Client: The target is an ATPase from Methylosinus: MTETRSITTDKELDHPVDAVWRAMTDSEWLAVWFFPNDIKPVEKHSFTIWSRPIERWDGEFQCKVLEVEDRKMLKFSWKGGHEELKAFGHYMDVVVTWTISELPGGHTHFHFVQEGIEAAPAADALYDIMVKGADSVLRSLAKRLPDLLEHDA

The starting design is an 85-residue minibinder: MVEEALEFLDFIEKLRKVAKENGISAVLKVVIIQGVWIDVKNTFRDSPLIEILEKYFDKLLENAGNPDKGLELVKEAKEEVRKRQ

The two are predicted to dock like this:
């Protein structure tokens, strides 16, 4: 029985939920702060997240939109890697949930959850590393959202 | 900017060391490294350091499954970044 773990992180963004929602669901905007992708915010839509190929893996993640709640929540599955090595931790099979809500002043709270991370026998440092990786993604969103809005206006 | 670039590379070095010690998935390493690279790209997009960082992040991603090479690449990247002080 493979043990799994999840990571959670939060960030306050200085922009309205409508802007953050577009950054989560417009594949061109999403690619600026997340991974290259062809997502559409439609339940059951299959899409690809692209990464770099490595030995025995083509660099493509098979993803599917699981749930969409307009301007509130996007949930998708994210799978990939070398499936025959899954038992040895060479396969990713996670579910990501991004939940946003309004804050006073027209700001947005972004709640990031990634579940199903295969637990290696790694110490707490692994989870700290993964949380910081998720923080890095949200930091990129915060840095690039102003530019995306300015260009679009 | 040199100090900030070294901080990103220190994080990657920590990842590679922990992964080597604990047998962490190559795919998980790719996800984390690529996520960091996106942050690096957004942080250094107007910096002359971006060419060095892109070169080494490409190599780090290509070698996600090779722990010793990954640590060697981080060391080289730090040396190259330090030359720009």

Where does it sit?

Consultant: The binder's first helix lies along target A125, L126 and I129. Its second crosses an aromatic patch, including target W33, F35, W57 and F61, and ends near target R139, K143 and R144. Its third reaches target R52. All structures and binding changes here are computed by a model, not measured.

Client: The first candidate has the substitutions D39H and T43D. In helix 2, D39 forms salt bridges with target R139 and K143, and T43 hydrogen-bonds to that lysine.

Consultant: Predicted binding is reduced. D43 pairs with target K143, but H39 loses both bridges, so the relocated charge probably compensates poorly.

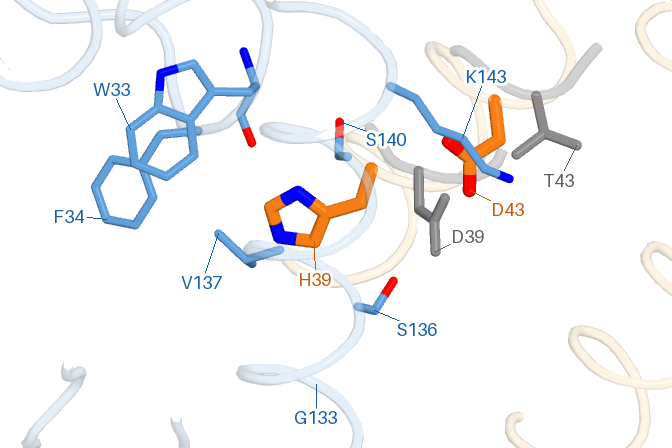
D39H and T43D near target S136, S140 and K143, with old side chains gray, new ones orange and target residues blue. Each close-up shows one of several predicted models, with close polar atoms joined by dashes; the text counts only contacts that most of the models share.

Client: What about S25F with Q34I? Loop residue S25 hydrogen-bonds to target G89, and Q34, in helix 2, to target S51 and the W50 backbone.

Consultant: The predicted effect is strongly negative. F25 only grazes target F88, and I34 keeps just the packing against target F35. Neither side chain can hydrogen-bond, which likely matters.

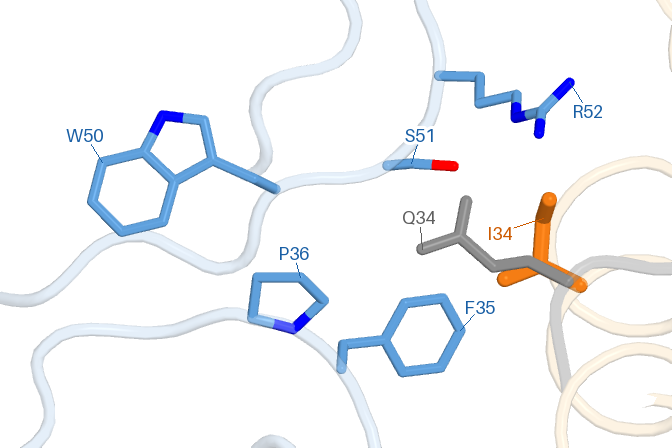
Q34I beside target F35, W50 and S51.

Client: And V31G with D58K? V31 nestles against target F61, W78 and M92, while D58, in helix 3, pairs with target R52.

Consultant: This is inferior by the score. G31 hardly reaches the hydrophobic patch, and K58 has no stable partner. Lost packing or reversed charge could be responsible.

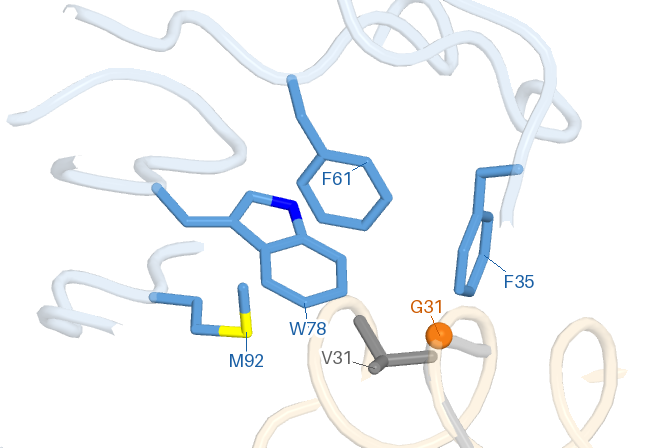
V31G among target F35, F61, W78 and M92.

Client: Next is F8R with Q34M. F8, in helix 1, brushes target R139, and Q34 bonds to target W50 and S51.

Consultant: Predicted binding is improved, making this the current lead. The contacts don't explain why: R8 sits near the like-charged target R139, and M34 rests on target F35 without those hydrogen bonds.

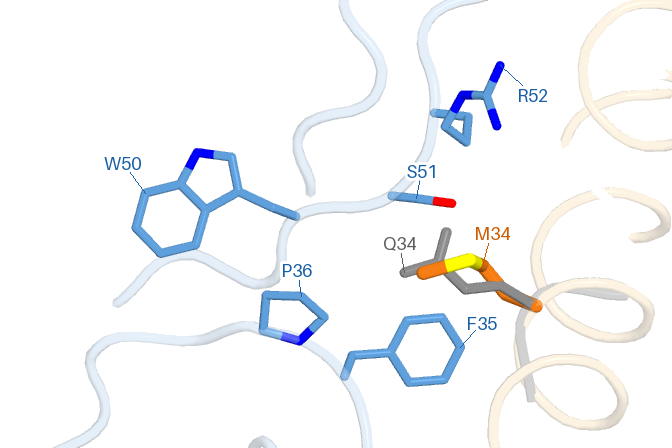
Q34M beside target F35, W50 and S51.

Client: From there, what do R8Q and V18I do? R8 neighbors target R139, and V18, also in helix 1, contacts target A125 and I129.

Consultant: They reduce predicted binding. Q8 removes an apparent repulsion and I18 keeps the same partners, so the cause is unclear.

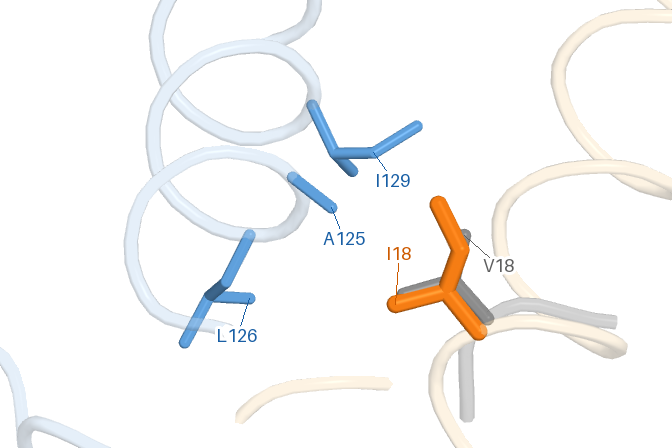
V18I against target A125, L126 and I129.

Client: How about F11H with M34Q? F11 lies against target I129 and K132, and M34 against target F35.

Consultant: The predicted effect is positive, and this becomes the current lead, retaining R8. H11 keeps its packing and hydrogen-bonds to the backbone of target I129, while Q34 regains its bonds to target W50 and S51. Either polar gain could contribute.

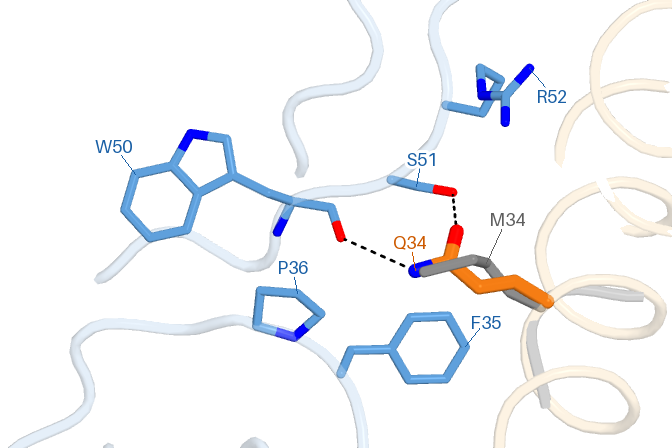
M34Q beside target F35, W50 and S51.

Client: Then K14L with T43I? K14 leans on target I129, and T43 scarcely meets target K143.

Consultant: Predicted binding is essentially unchanged, so neither is kept. L14 still touches target I129, and I43 rests against target R139 and K143. Extra hydrophobicity here seems to offer little.

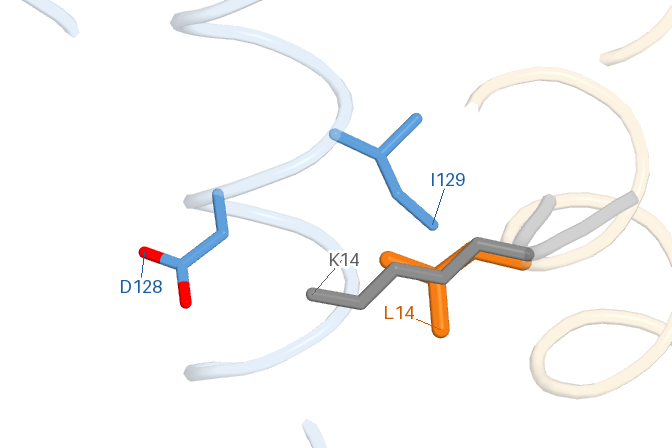
K14L near target D128 and I129.

Client: What of I38F with N42D, both in helix 2? I38 contacts target W33 and F35. N42 hydrogen-bonds to target S140, R144 and the V32 backbone.

Consultant: That candidate is far inferior by the score. F38 shifts from target F35 to F34, and D42 gains a salt bridge with target R144 but loses the backbone bond. Binder Q34 also loses its hydrogen bonds, suggesting that the helix sits differently.

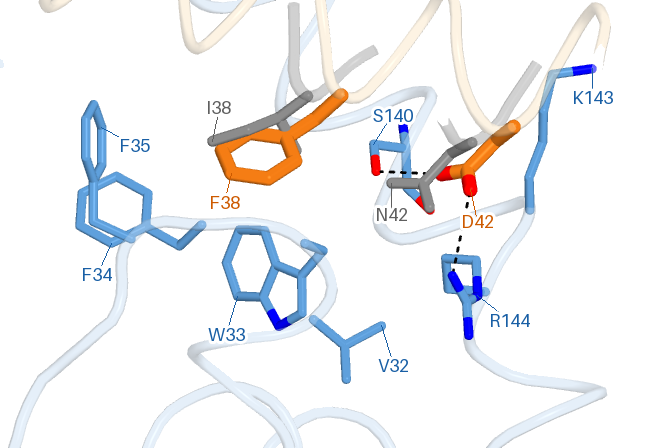
N42D and I38F near target V32, W33, F34 and R144.

Client: Consider I24V, A26G and G35A. Loop residue I24 touches target L126. In helix 2, A26 shares a backbone hydrogen bond with target G89, and G35 skims target F35 and S136.

Consultant: Predicted binding is greatly improved, and all three enter the current lead. V24 keeps target L126, G26 gives up its bond, and A35 adds light contact with target G133 and V137. Binder S25 now bonds backbone to backbone with target F88. The loop may settle better while alanine steadies the helix, but the contributions can't be separated.

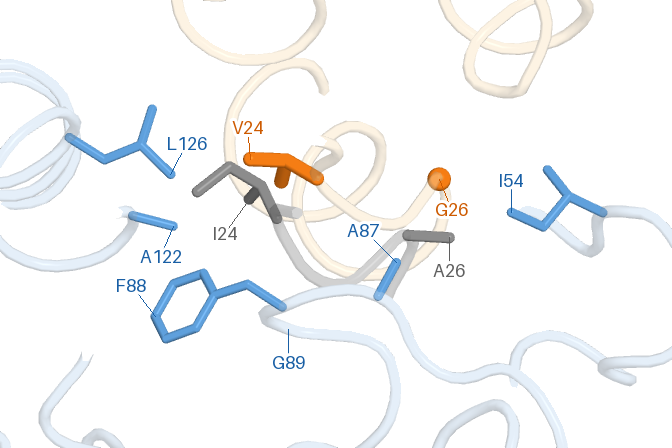
I24V and A26G near target I54, F88, G89 and L126.

Client: What happens with L15Y and I38F? L15, in helix 1, meets target I129, and I38 meets target W33 and F35.

Consultant: The predicted effect is strongly negative. Y15 adds target L126, but F38 trades both partners for target F34. Both candidates containing F38 fare badly, hinting that the ring is too bulky, though it never appears alone.

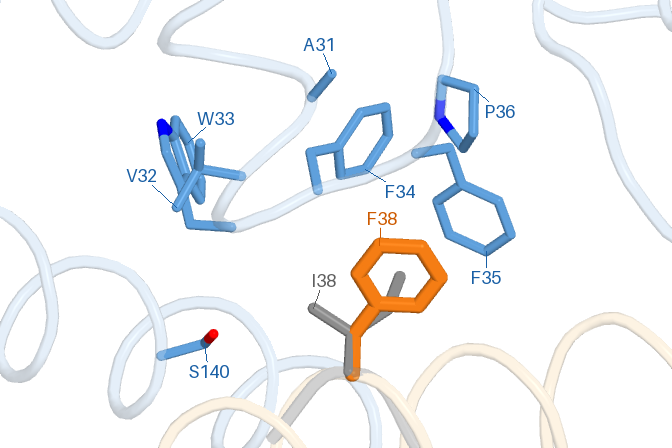
I38F beside target W33, F34 and F35.

Client: And L15F with V36I? L15 sits on target I129, while V36, in helix 2, just reaches target S136.

Consultant: By the score, this is inferior. F15 adds target L126, I36 has no lasting contact, and binder H11 loses its bond to target I129. The larger ring may displace its neighbors.

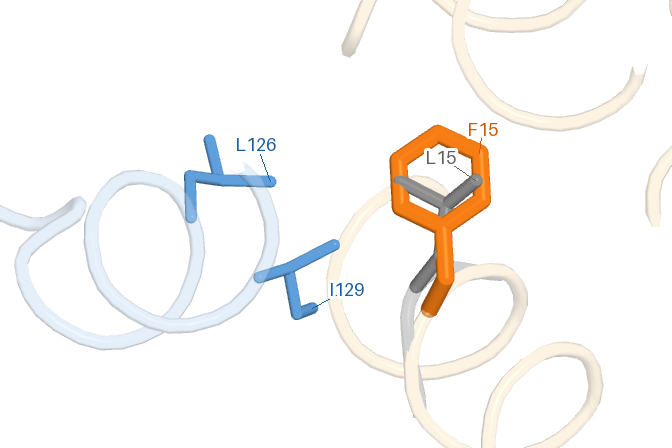
L15F against target L126 and I129.

Client: Take V31A, I32V and E62R. V31 contacts target F61 and M92, I32 contacts target I129, and E62, in helix 3, grazes target R52.

Consultant: Predicted binding is reduced. A31 retains only faint contact, binder V32 switches to target M130, and R62 puts positive charge beside target R52. Poorer filling and repulsion are both plausible causes.

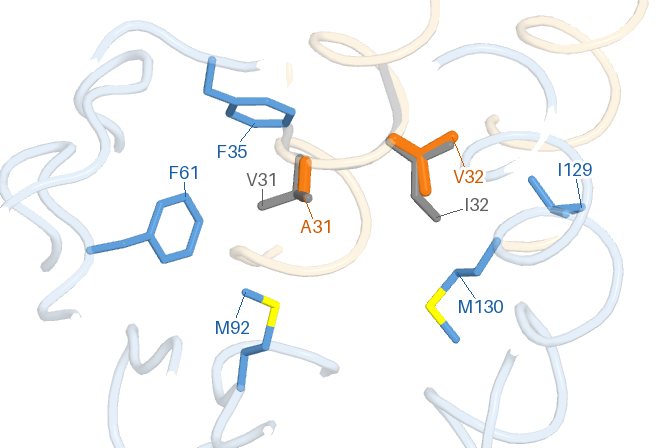
V31A and I32V near target F61, M92, I129 and M130.

Client: How do L28M and V36L fare? L28, early in helix 2, rests on target F88 and G89, and V36 brushes target S136.

Consultant: Their predicted effect is negative. M28 keeps those partners, while L36 finds no steady one. Binder H11 and D39 lose hydrogen bonds to target I129 and S140, perhaps reflecting a small shift in fit.

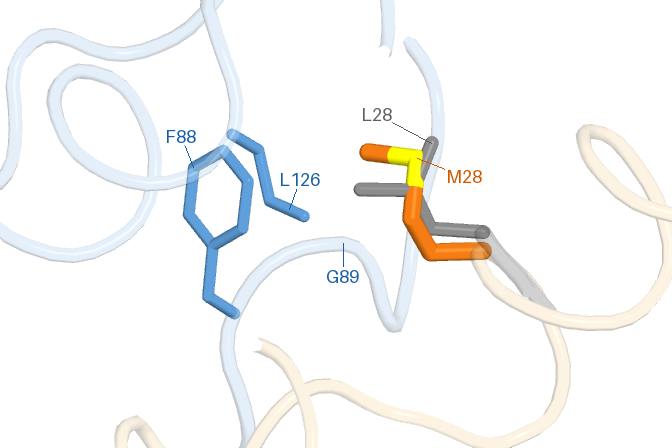
L28M near target F88, G89 and L126.

Client: What about V31A, Q34N and T43A? V31 lies on target F61 and M92, Q34 bonds to target W50 and S51, and T43 skims target K143.

Consultant: Predicted binding is sharply reduced. A31 loses close packing, N34 touches only target F35, and A43 stays peripheral. The shorter side chains at 31 and 34 probably fall short of their partners.

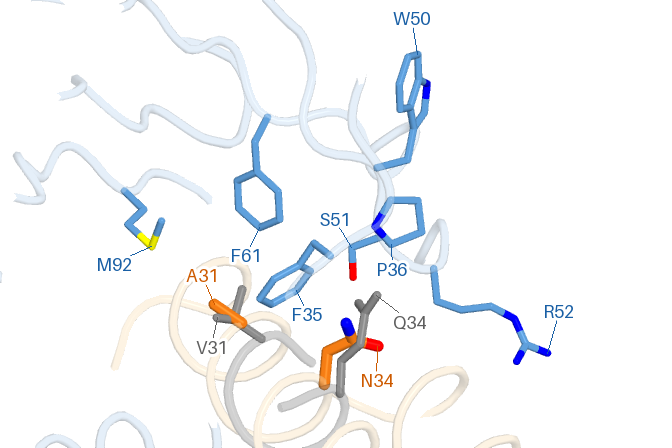
Q34N and V31A near target F35, W50, S51 and F61.

Client: And V18P, V24G and D58K? V18 contacts target A125, L126 and I129, V24 shares that leucine, and D58 pairs with target R52.

Consultant: This is far inferior by the score. The binder can't be placed reliably, so its new contacts are unknown. Proline may disrupt helix 1, glycine removes a packing side chain, and lysine could repel target R52.

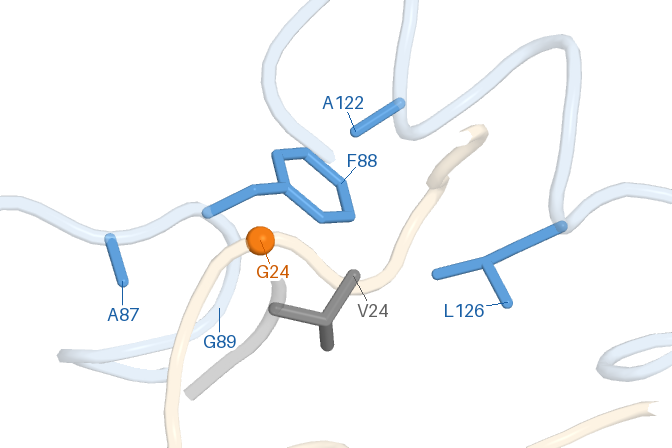
V24G laid onto the earlier design's pose, near target F88, A122 and L126.

Client: What do V27L and Q34N give? V27, in helix 2, touches target W57, G81 and H90, and Q34 bonds to target W50 and S51.

Consultant: The predicted effect is strongly negative. L27 reaches further, to target F61, Y91 and M92, but binder S25 loses its backbone bond to target F88. N34 bonds to target S51 but not W50. The added packing apparently fails to offset such losses.

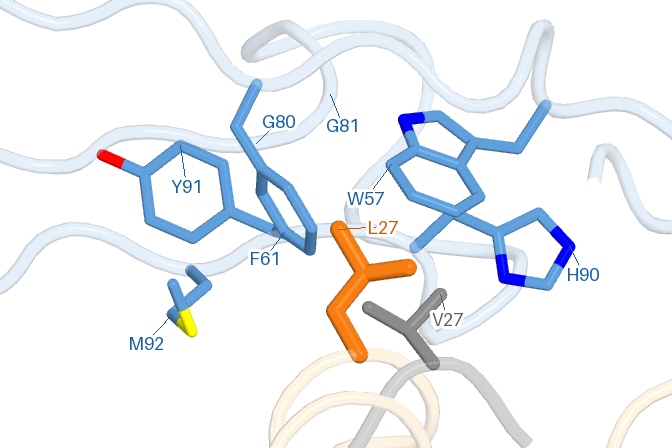
V27L among target W57, F61, H90, Y91 and M92.

Client: Which design is best overall?

Consultant: The one carrying F8R, F11H, I24V, A26G and G35A. Its modelled interface is confident, and its predicted binding is greatly improved over the start: MVEEALERLDHIEKLRKVAKENGVSGVLKVVIIQAVWIDVKNTFRDSPLIEILEKYFDKLLENAGNPDKGLELVKEAKEEVRKRQ

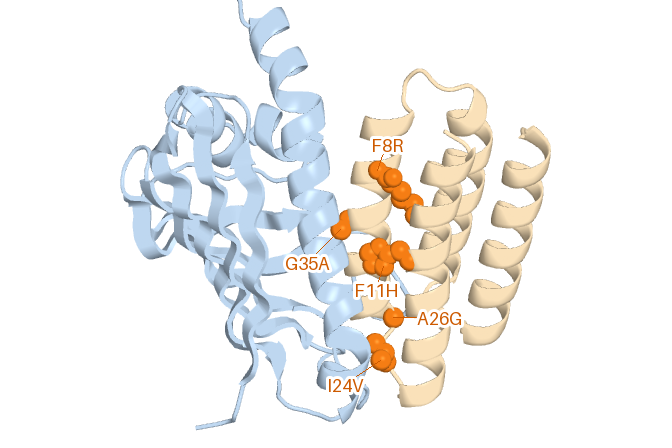
The whole final complex, with the target pale blue, the binder pale orange and side chains that differ from the start as orange spheres.

Client: So what does this target want from a binder?

Consultant: The predictions favor medium-sized aliphatic side chains: binder L15, V18, V24 and I32 against target L126 and I129, and binder V27, L28, V31 and I38 against the aromatic surface. Around them, they favor hydrogen bonds from binder H11, S25, Q34 and N42, with aspartates at 39 and 58 facing target R139 and R52. Small residues suit positions 26 and 35, methionine appears tolerable at 34, and R8 accompanies a gain without a clear reason.

They disfavor aromatic rings at binder positions 15, 25 and 38, shrinking V31, enlarging V36, asparagine or isoleucine at 34, proline in helix 1, and positive charge near target R52. Because the substitutions all come in groups, each single-position preference remains an inference.